Mutating a minibinder against a Bacillaceae thioredoxin domain

The binder covers a patch of a thioredoxin domain-containing protein from Bacillaceae where a helix displays two methionines, a phenylalanine and a serine, bordered by loops, one of them rich in threonine. The binder has 71 residues and three helices.

Target sequence: MKLIKFEQSDCTPCKMLKEFMEGLGVEADKVVNLTTATEMEDFMLASKHGIEKTPVLLIEDDNGKEIARYKGVGQTGVKAILVQRGLI

Starting binder sequence: QLSREERRRRLIREISEFLSRAKKLAGKKASSSEIRRMAKKSLEAVENSEELVEMMLRGMRIWRRLVEPNQ

Every structure and every effect on binding described here is computed rather than measured. All mutations are in the binder, and each mutant is compared with its parent, the best design up to that point. The parent changes only where stated.

Leu19, in the binder's first helix, grazes target Thr38 and Met40. Does Leu19 to Lys leave predicted binding intact?

Prediction: No, it greatly impairs binding. No reliable bound arrangement emerges. The leucine's light contacts hardly explain this, though a charge may be unwelcome beside target Met40.

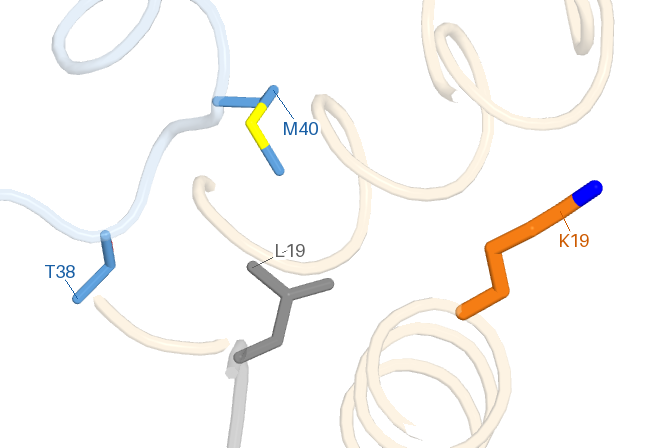
Leu19 to Lys overlaid on the parent's pose near target Thr38 and Met40, with the old side chain gray, the new one orange and target residues blue. The close-ups each come from a single predicted structure, whose polar contacts are dashed; the discussion ignores those that don't recur across predictions.

In the third helix, Met55 lies against target Met44 and Lys48, and both its backbone and binder Arg58 hydrogen-bond to target Ser47. Is the mutant with Met55 to Leu and Arg58 to Pro expected to be a stronger binder?

Prediction: No, it is a much weaker binder, with no dependable placement on the target. Proline may disrupt the helix, although this mutant does not separate the two mutations.

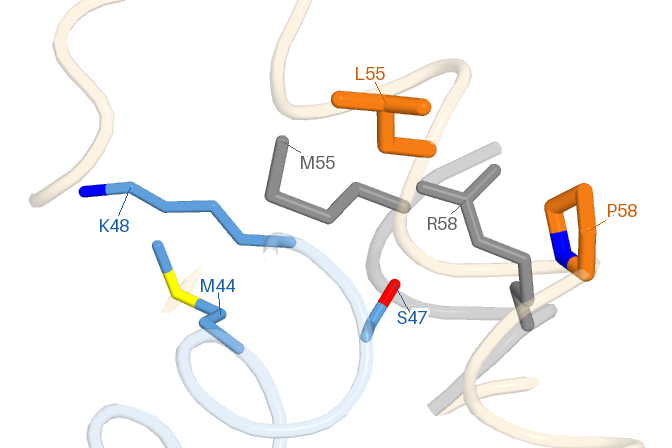
Met55 to Leu and Arg58 to Pro, with target Met44, Ser47 and Lys48.

Does Arg58 to Lys, which replaces a hydrogen-bonding partner of target Ser47, reduce modelled affinity?

Prediction: Yes, affinity seems to decrease. Lysine rests against that serine without the hydrogen bond, suggesting that positive charge alone cannot stand in for arginine.

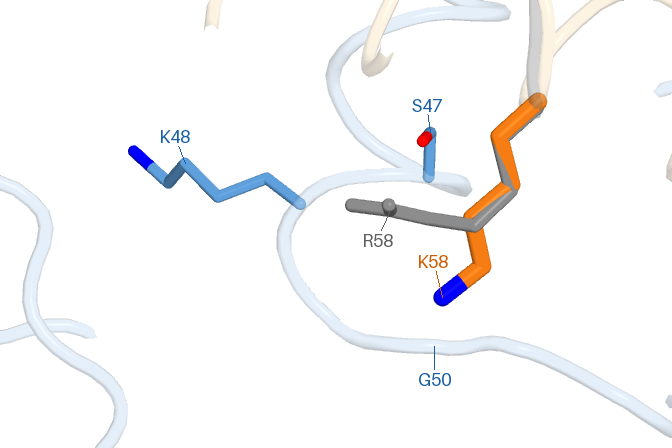
Arg58 to Lys, with target Ser47, Lys48 and Gly50.

Would Arg58 to Tyr, at the same contact with target Ser47, be predicted to engage the target better than the parent?

Prediction: No, the parent binds better. Tyrosine hydrogen-bonds to target Glu52 instead. Target Ser47 gains a bond to the backbone of binder Gly59 but loses its packing with binder Ile62, apparently a poor trade.

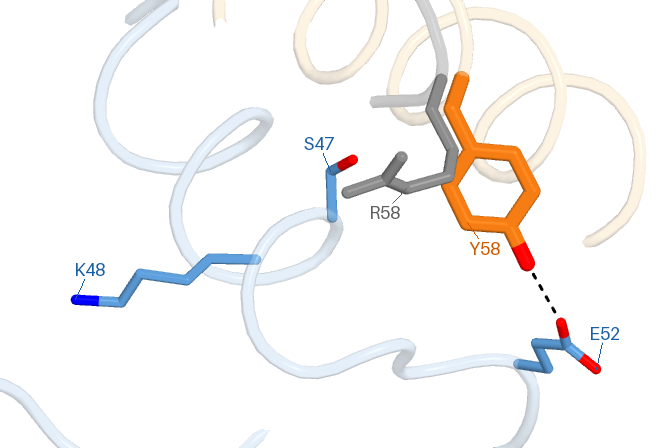
Arg58 to Tyr, with target Ser47, Lys48 and Glu52.

Met55 touches target Met44 and Lys48, and its backbone bonds to target Ser47. Is Met55 to Leu alone good or bad for modelled binding?

Prediction: Good, and this mutant becomes the parent. Leucine keeps the backbone bond and shifts its packing to target Ser47, while binder Val67 gains contact with target Gln8. The branched side chain may seat the helix better. This also points to proline as the problem in the earlier pair.

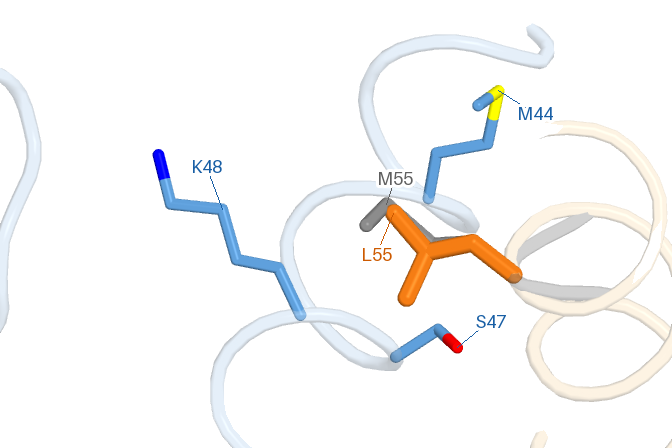
Met55 to Leu, with target Met44, Ser47 and Lys48.

Phe18 sits against target Met40 and Phe43, while Arg58 now touches target Ser47 and bonds to its side chain and backbone. How does predicted affinity change with Phe18 to Trp plus Arg58 to Thr?

Prediction: Affinity falls sharply, and the complex becomes uncertain. Tryptophan may be too bulky, threonine too short to reach the serine, or both.

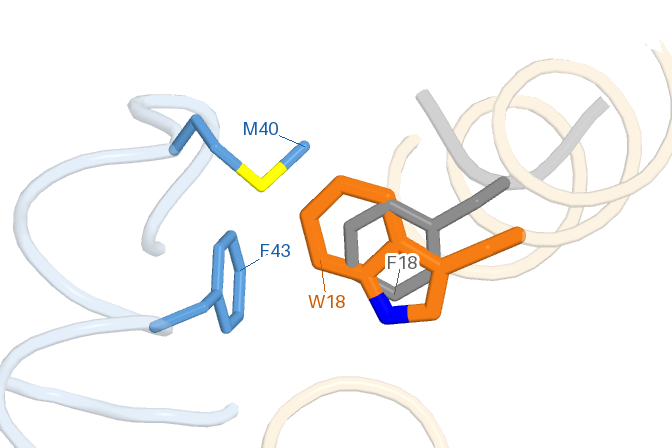
Phe18 to Trp, with target Met40 and Phe43.

Val46, in the second helix, meets target Met44. Does Val46 to Ile leave computed binding intact?

Prediction: No, it severely impairs binding. The binder has no convincing position on the target, so this spot may be too tight for even one extra carbon.

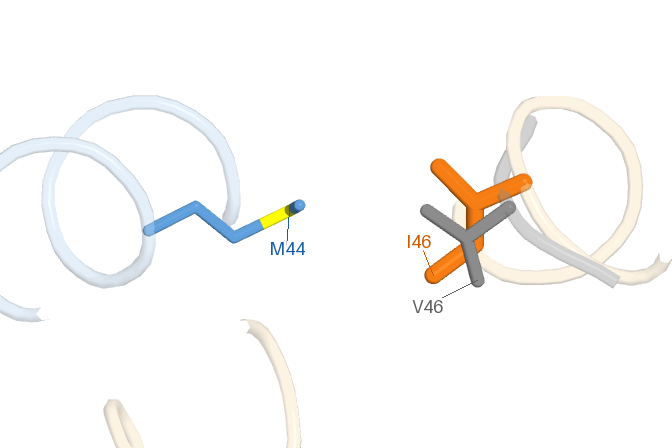
Val46 to Ile, with target Met44.

Phe18 contacts target Met40 and Phe43, and Leu55 holds target Ser47 through packing and a backbone bond. Is the mutant with Phe18 to His and Leu55 to Phe predicted to bind more strongly?

Prediction: No, it is far weaker and cannot be placed reliably. Histidine brings polarity to a greasy patch and phenylalanine adds bulk, and either could be responsible.

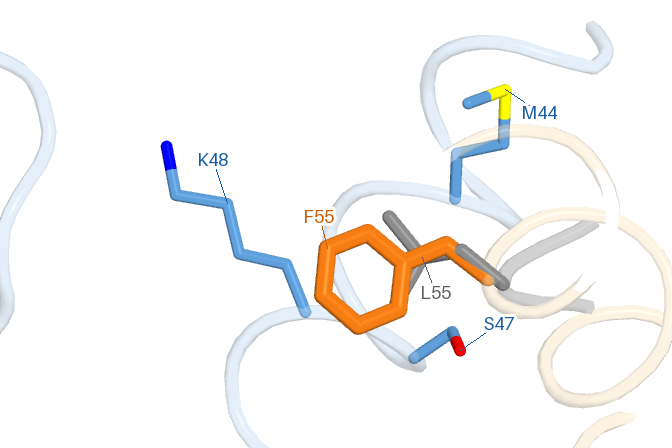
Leu55 to Phe, with target Met44, Ser47 and Lys48.

Leu19 only brushes target Thr38 and Met40. Does Leu19 to Gln reduce predicted affinity?

Prediction: Yes, affinity seems to decrease greatly. Glutamine makes the same faint contacts, but binder Arg58 loses its hydrogen bonds to target Ser47. Since both polar replacements fare badly, leucine may support the hydrophobic packing behind the interface.

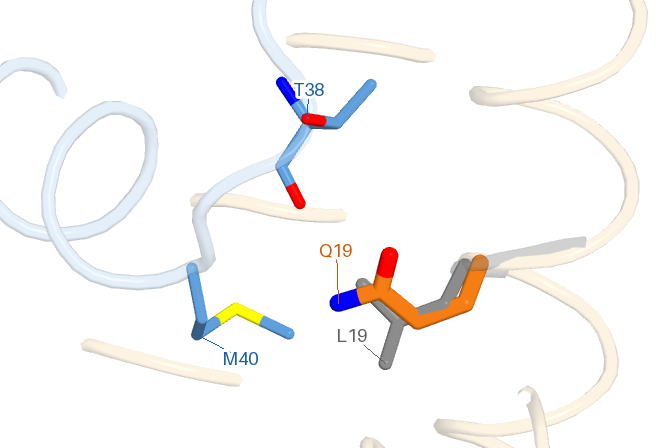
Leu19 to Gln, with target Thr38 and Met40.

Ile62, in the third helix, leans on target Ser47. Would Ile62 to Met be preferred over the parent for modelled binding?

Prediction: No, the parent binds much better. Methionine reaches target Ser47, Gly50 and Ile51, and binder Leu52 and Gly59 gain contacts. However, binder Arg58 loses its packing against target Ser47, as does binder Val67 against target Thr35. The longer side chain may unsettle its neighbors despite the added contacts.

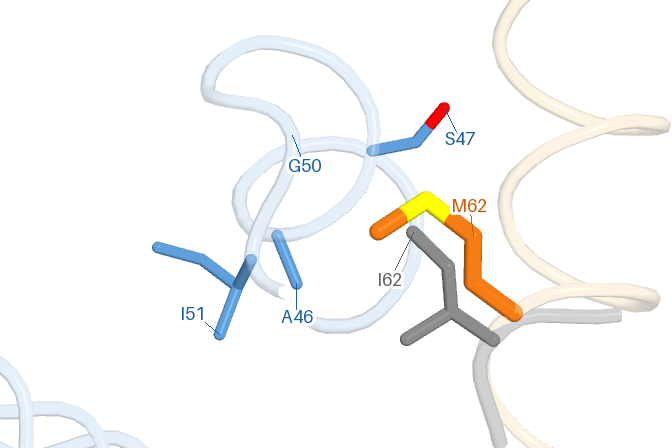
Ile62 to Met, with target Ala46, Ser47, Gly50 and Ile51.

Ala22, in the first helix, scarcely reaches target Ala37, Thr38 and Phe43. Is Ala22 to Val good or bad for predicted binding?

Prediction: Good, and it joins Leu55 in the parent. Valine nestles against target Thr38 and Phe43, probably filling a small gap with nonpolar surface.

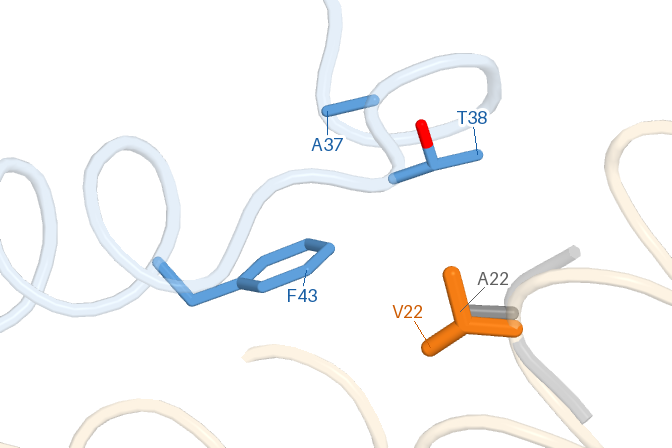
Ala22 to Val, with target Ala37, Thr38 and Phe43.

Leu66, late in the third helix, lies against target Glu52 and Lys53, and its backbone bonds to target Gln8. What happens to predicted affinity with Leu66 to Lys?

Prediction: Affinity falls steeply, leaving no trustworthy complex. Although lysine could in principle pair with the glutamate, repulsion from target Lys53 or lost nonpolar packing may matter more.

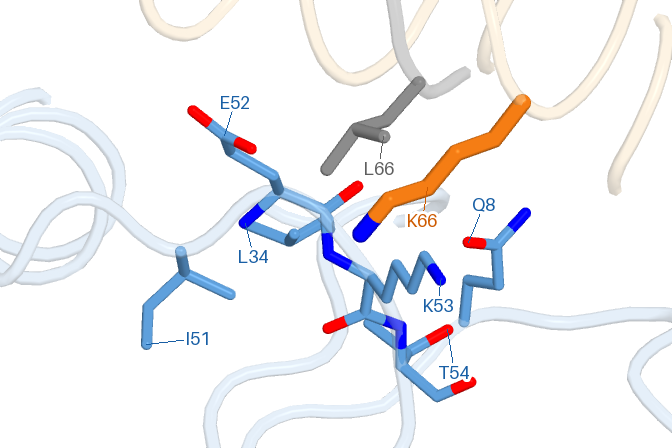
Leu66 to Lys, with target residues including Gln8, Glu52 and Lys53.

In the first helix, Lys23 touches target Thr38, while Leu25 has no consistent target contact. Do Lys23 to Tyr and Leu25 to His together leave modelled binding intact?

Prediction: Yes, and they improve it, so both enter the parent. Tyrosine lies against target Thr38, joined by binder Lys28, and histidine skims target Thr35. Binder Leu66 loses contact with target Lys53, and binder Val67 with target Thr35. Better coverage of the threonine-rich loop may explain the gain, but neither mutation can be credited alone.

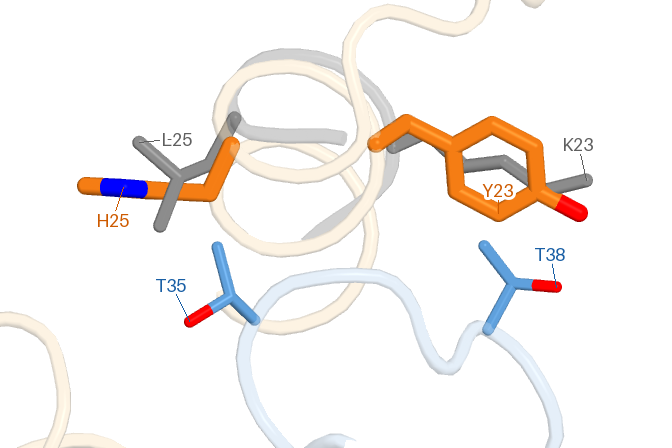
Lys23 to Tyr and Leu25 to His, with target Thr35 and Thr38.

Val22 presses against target Thr38 and Phe43, while Arg64, in the third helix, makes no lasting target contact. Is the mutant with Val22 to Ala and Arg64 to Tyr expected to be a stronger binder?

Prediction: No, it binds about as well, and the parent stays. Alanine makes only glancing contacts and tyrosine no steady ones. Binder Lys28 gains a hydrogen bond to target Thr38 and binder Leu66 regains target Lys53, perhaps offsetting the loss of valine.

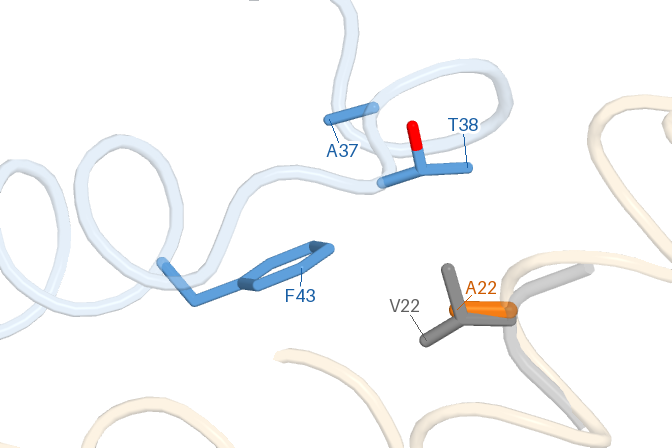
Val22 to Ala, with target Ala37, Thr38 and Phe43.

Leu55 now touches target Met44, Ser47 and Lys48, with its backbone still bonded to the serine. Does Leu55 to Met reduce computed affinity?

Prediction: No, affinity seems steady, and leucine is retained. Methionine keeps the bond and the packing with target Met44 and Lys48. Binder Ile62 picks up target Ala46, while binder Lys28 leaves target Thr38. Leucine's earlier advantage apparently depends on its surroundings.

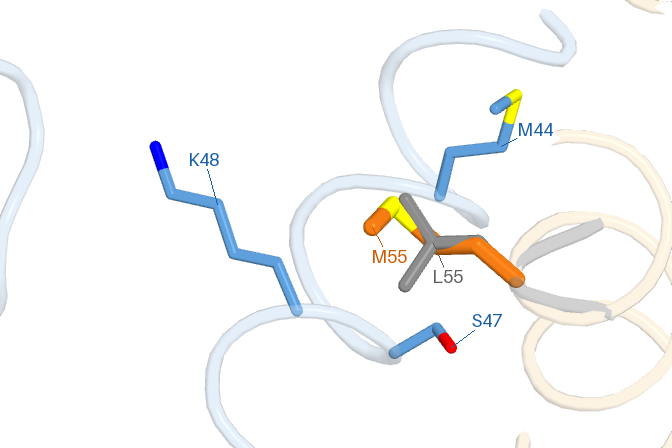
Leu55 to Met, with target Met44, Ser47 and Lys48.

Val22 sits against target Thr38 and Phe43. Would Val22 to Leu be preferred over the parent for predicted binding?

Prediction: No, the parent binds far better. Leucine keeps both contacts and adds target Ala37, but binder Leu55 loses target Met44. An oversized side chain here may lever another part of the interface apart.

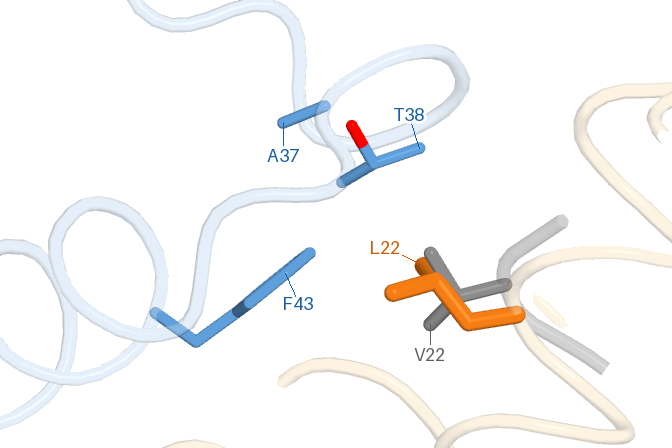
Val22 to Leu, with target Ala37, Thr38 and Phe43.

Phe18 covers target Met40 and Phe43, and His25 just reaches target Thr35. Is Phe18 to Ile with His25 to Gln good or bad for modelled binding?

Prediction: Very bad, with no well-defined bound position. Losing the aromatic ring at position 18 seems the likelier cause, but the mutations are not tested separately.

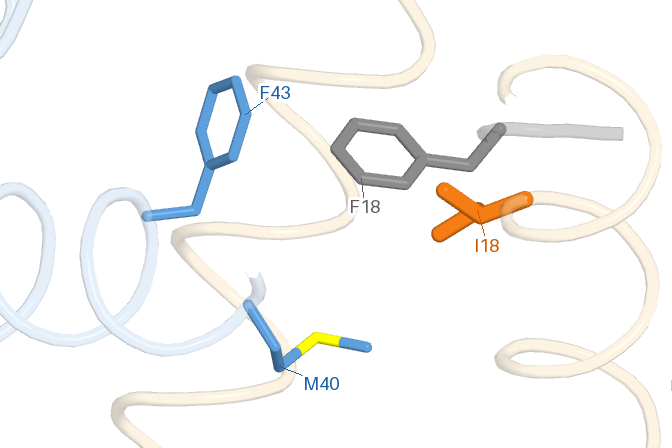
Phe18 to Ile, with target Met40 and Phe43.

In the third helix, Trp63 touches target Leu34 and Phe43 and hydrogen-bonds to that leucine's backbone, while Val67 also touches the leucine. How does predicted affinity respond to Trp63 to Asn plus Val67 to Trp?

Prediction: Affinity falls a long way. Asparagine still meets target Phe43, and the new tryptophan takes over the hydrogen bond. Binder Leu66 gains packing, but binder Lys28 and Ile62 lose theirs. Preserving the bond apparently cannot make up for the rearranged packing.

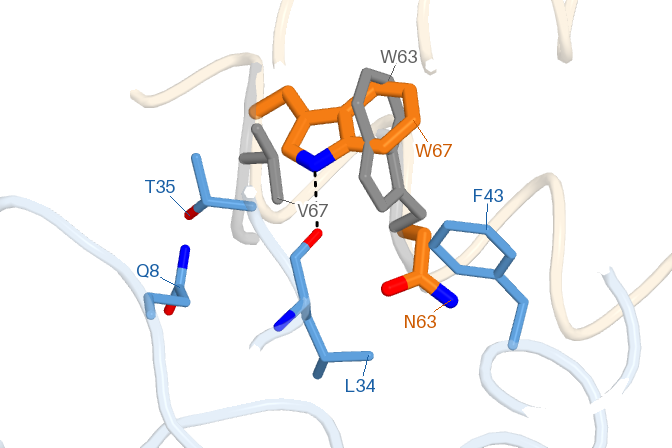
Trp63 to Asn and Val67 to Trp, with target Gln8, Leu34, Thr35 and Phe43.

Ser42, in the second helix, rests against target Met40. Does Ser42 to Asn leave predicted binding intact?

Prediction: Yes, essentially untouched, so the parent keeps serine. Asparagine makes the same contact, suggesting that either small polar side chain fits.

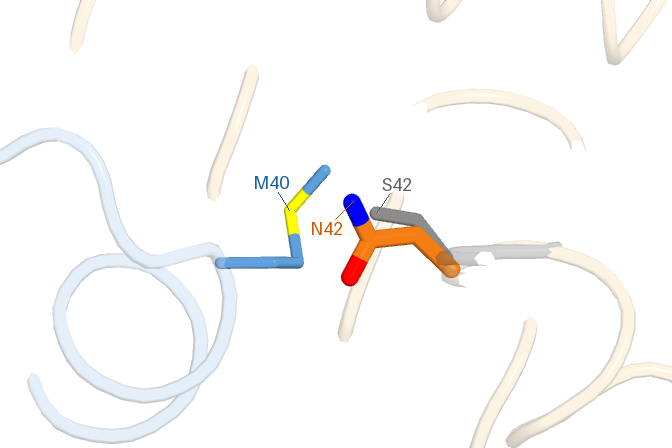
Ser42 to Asn, with target Met40.

The best design overall carries Ala22 to Val, Lys23 to Tyr, Leu25 to His and Met55 to Leu. It has a confidently modelled interface and is predicted to bind far better than the starting binder.

Final binder sequence: QLSREERRRRLIREISEFLSRVYKHAGKKASSSEIRRMAKKSLEAVENSEELVELMLRGMRIWRRLVEPNQ

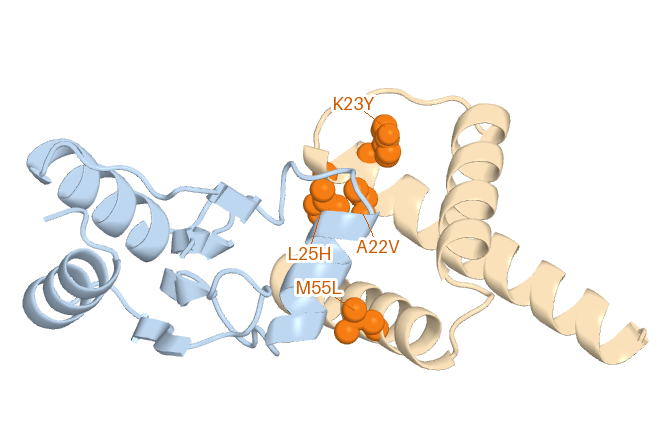
The final complex, with the target pale blue, the binder pale orange and side chains that differ from the start as orange spheres.

What does this target want from a binder? The predictions favor closely fitted hydrophobic side chains over target Met40, Phe43 and Met44, supplied by binder Phe18, Val22, Val46, Met56, Met60 and leucine or methionine at position 55, with Leu19 alongside. At target Ser47 they favor binder Ile62 and Arg58, although the final arginine packs there without its earlier hydrogen bonds. Along the target's loops they favor binder Tyr23 and His25 as a pair, together with nonpolar Leu66 and Val67 and the hydrogen-bonding ring of Trp63. The case for Phe18, Trp63 and Val67 rests on contacts and double mutants, and that for Met56 and Met60 on contacts alone.

The predictions argue against polar side chains at binder position 19, lysine at 66 and replacing Arg58. They also disfavor larger or longer hydrophobic side chains where the fit seems snug, namely leucine at 22, isoleucine at 46 and methionine at 62.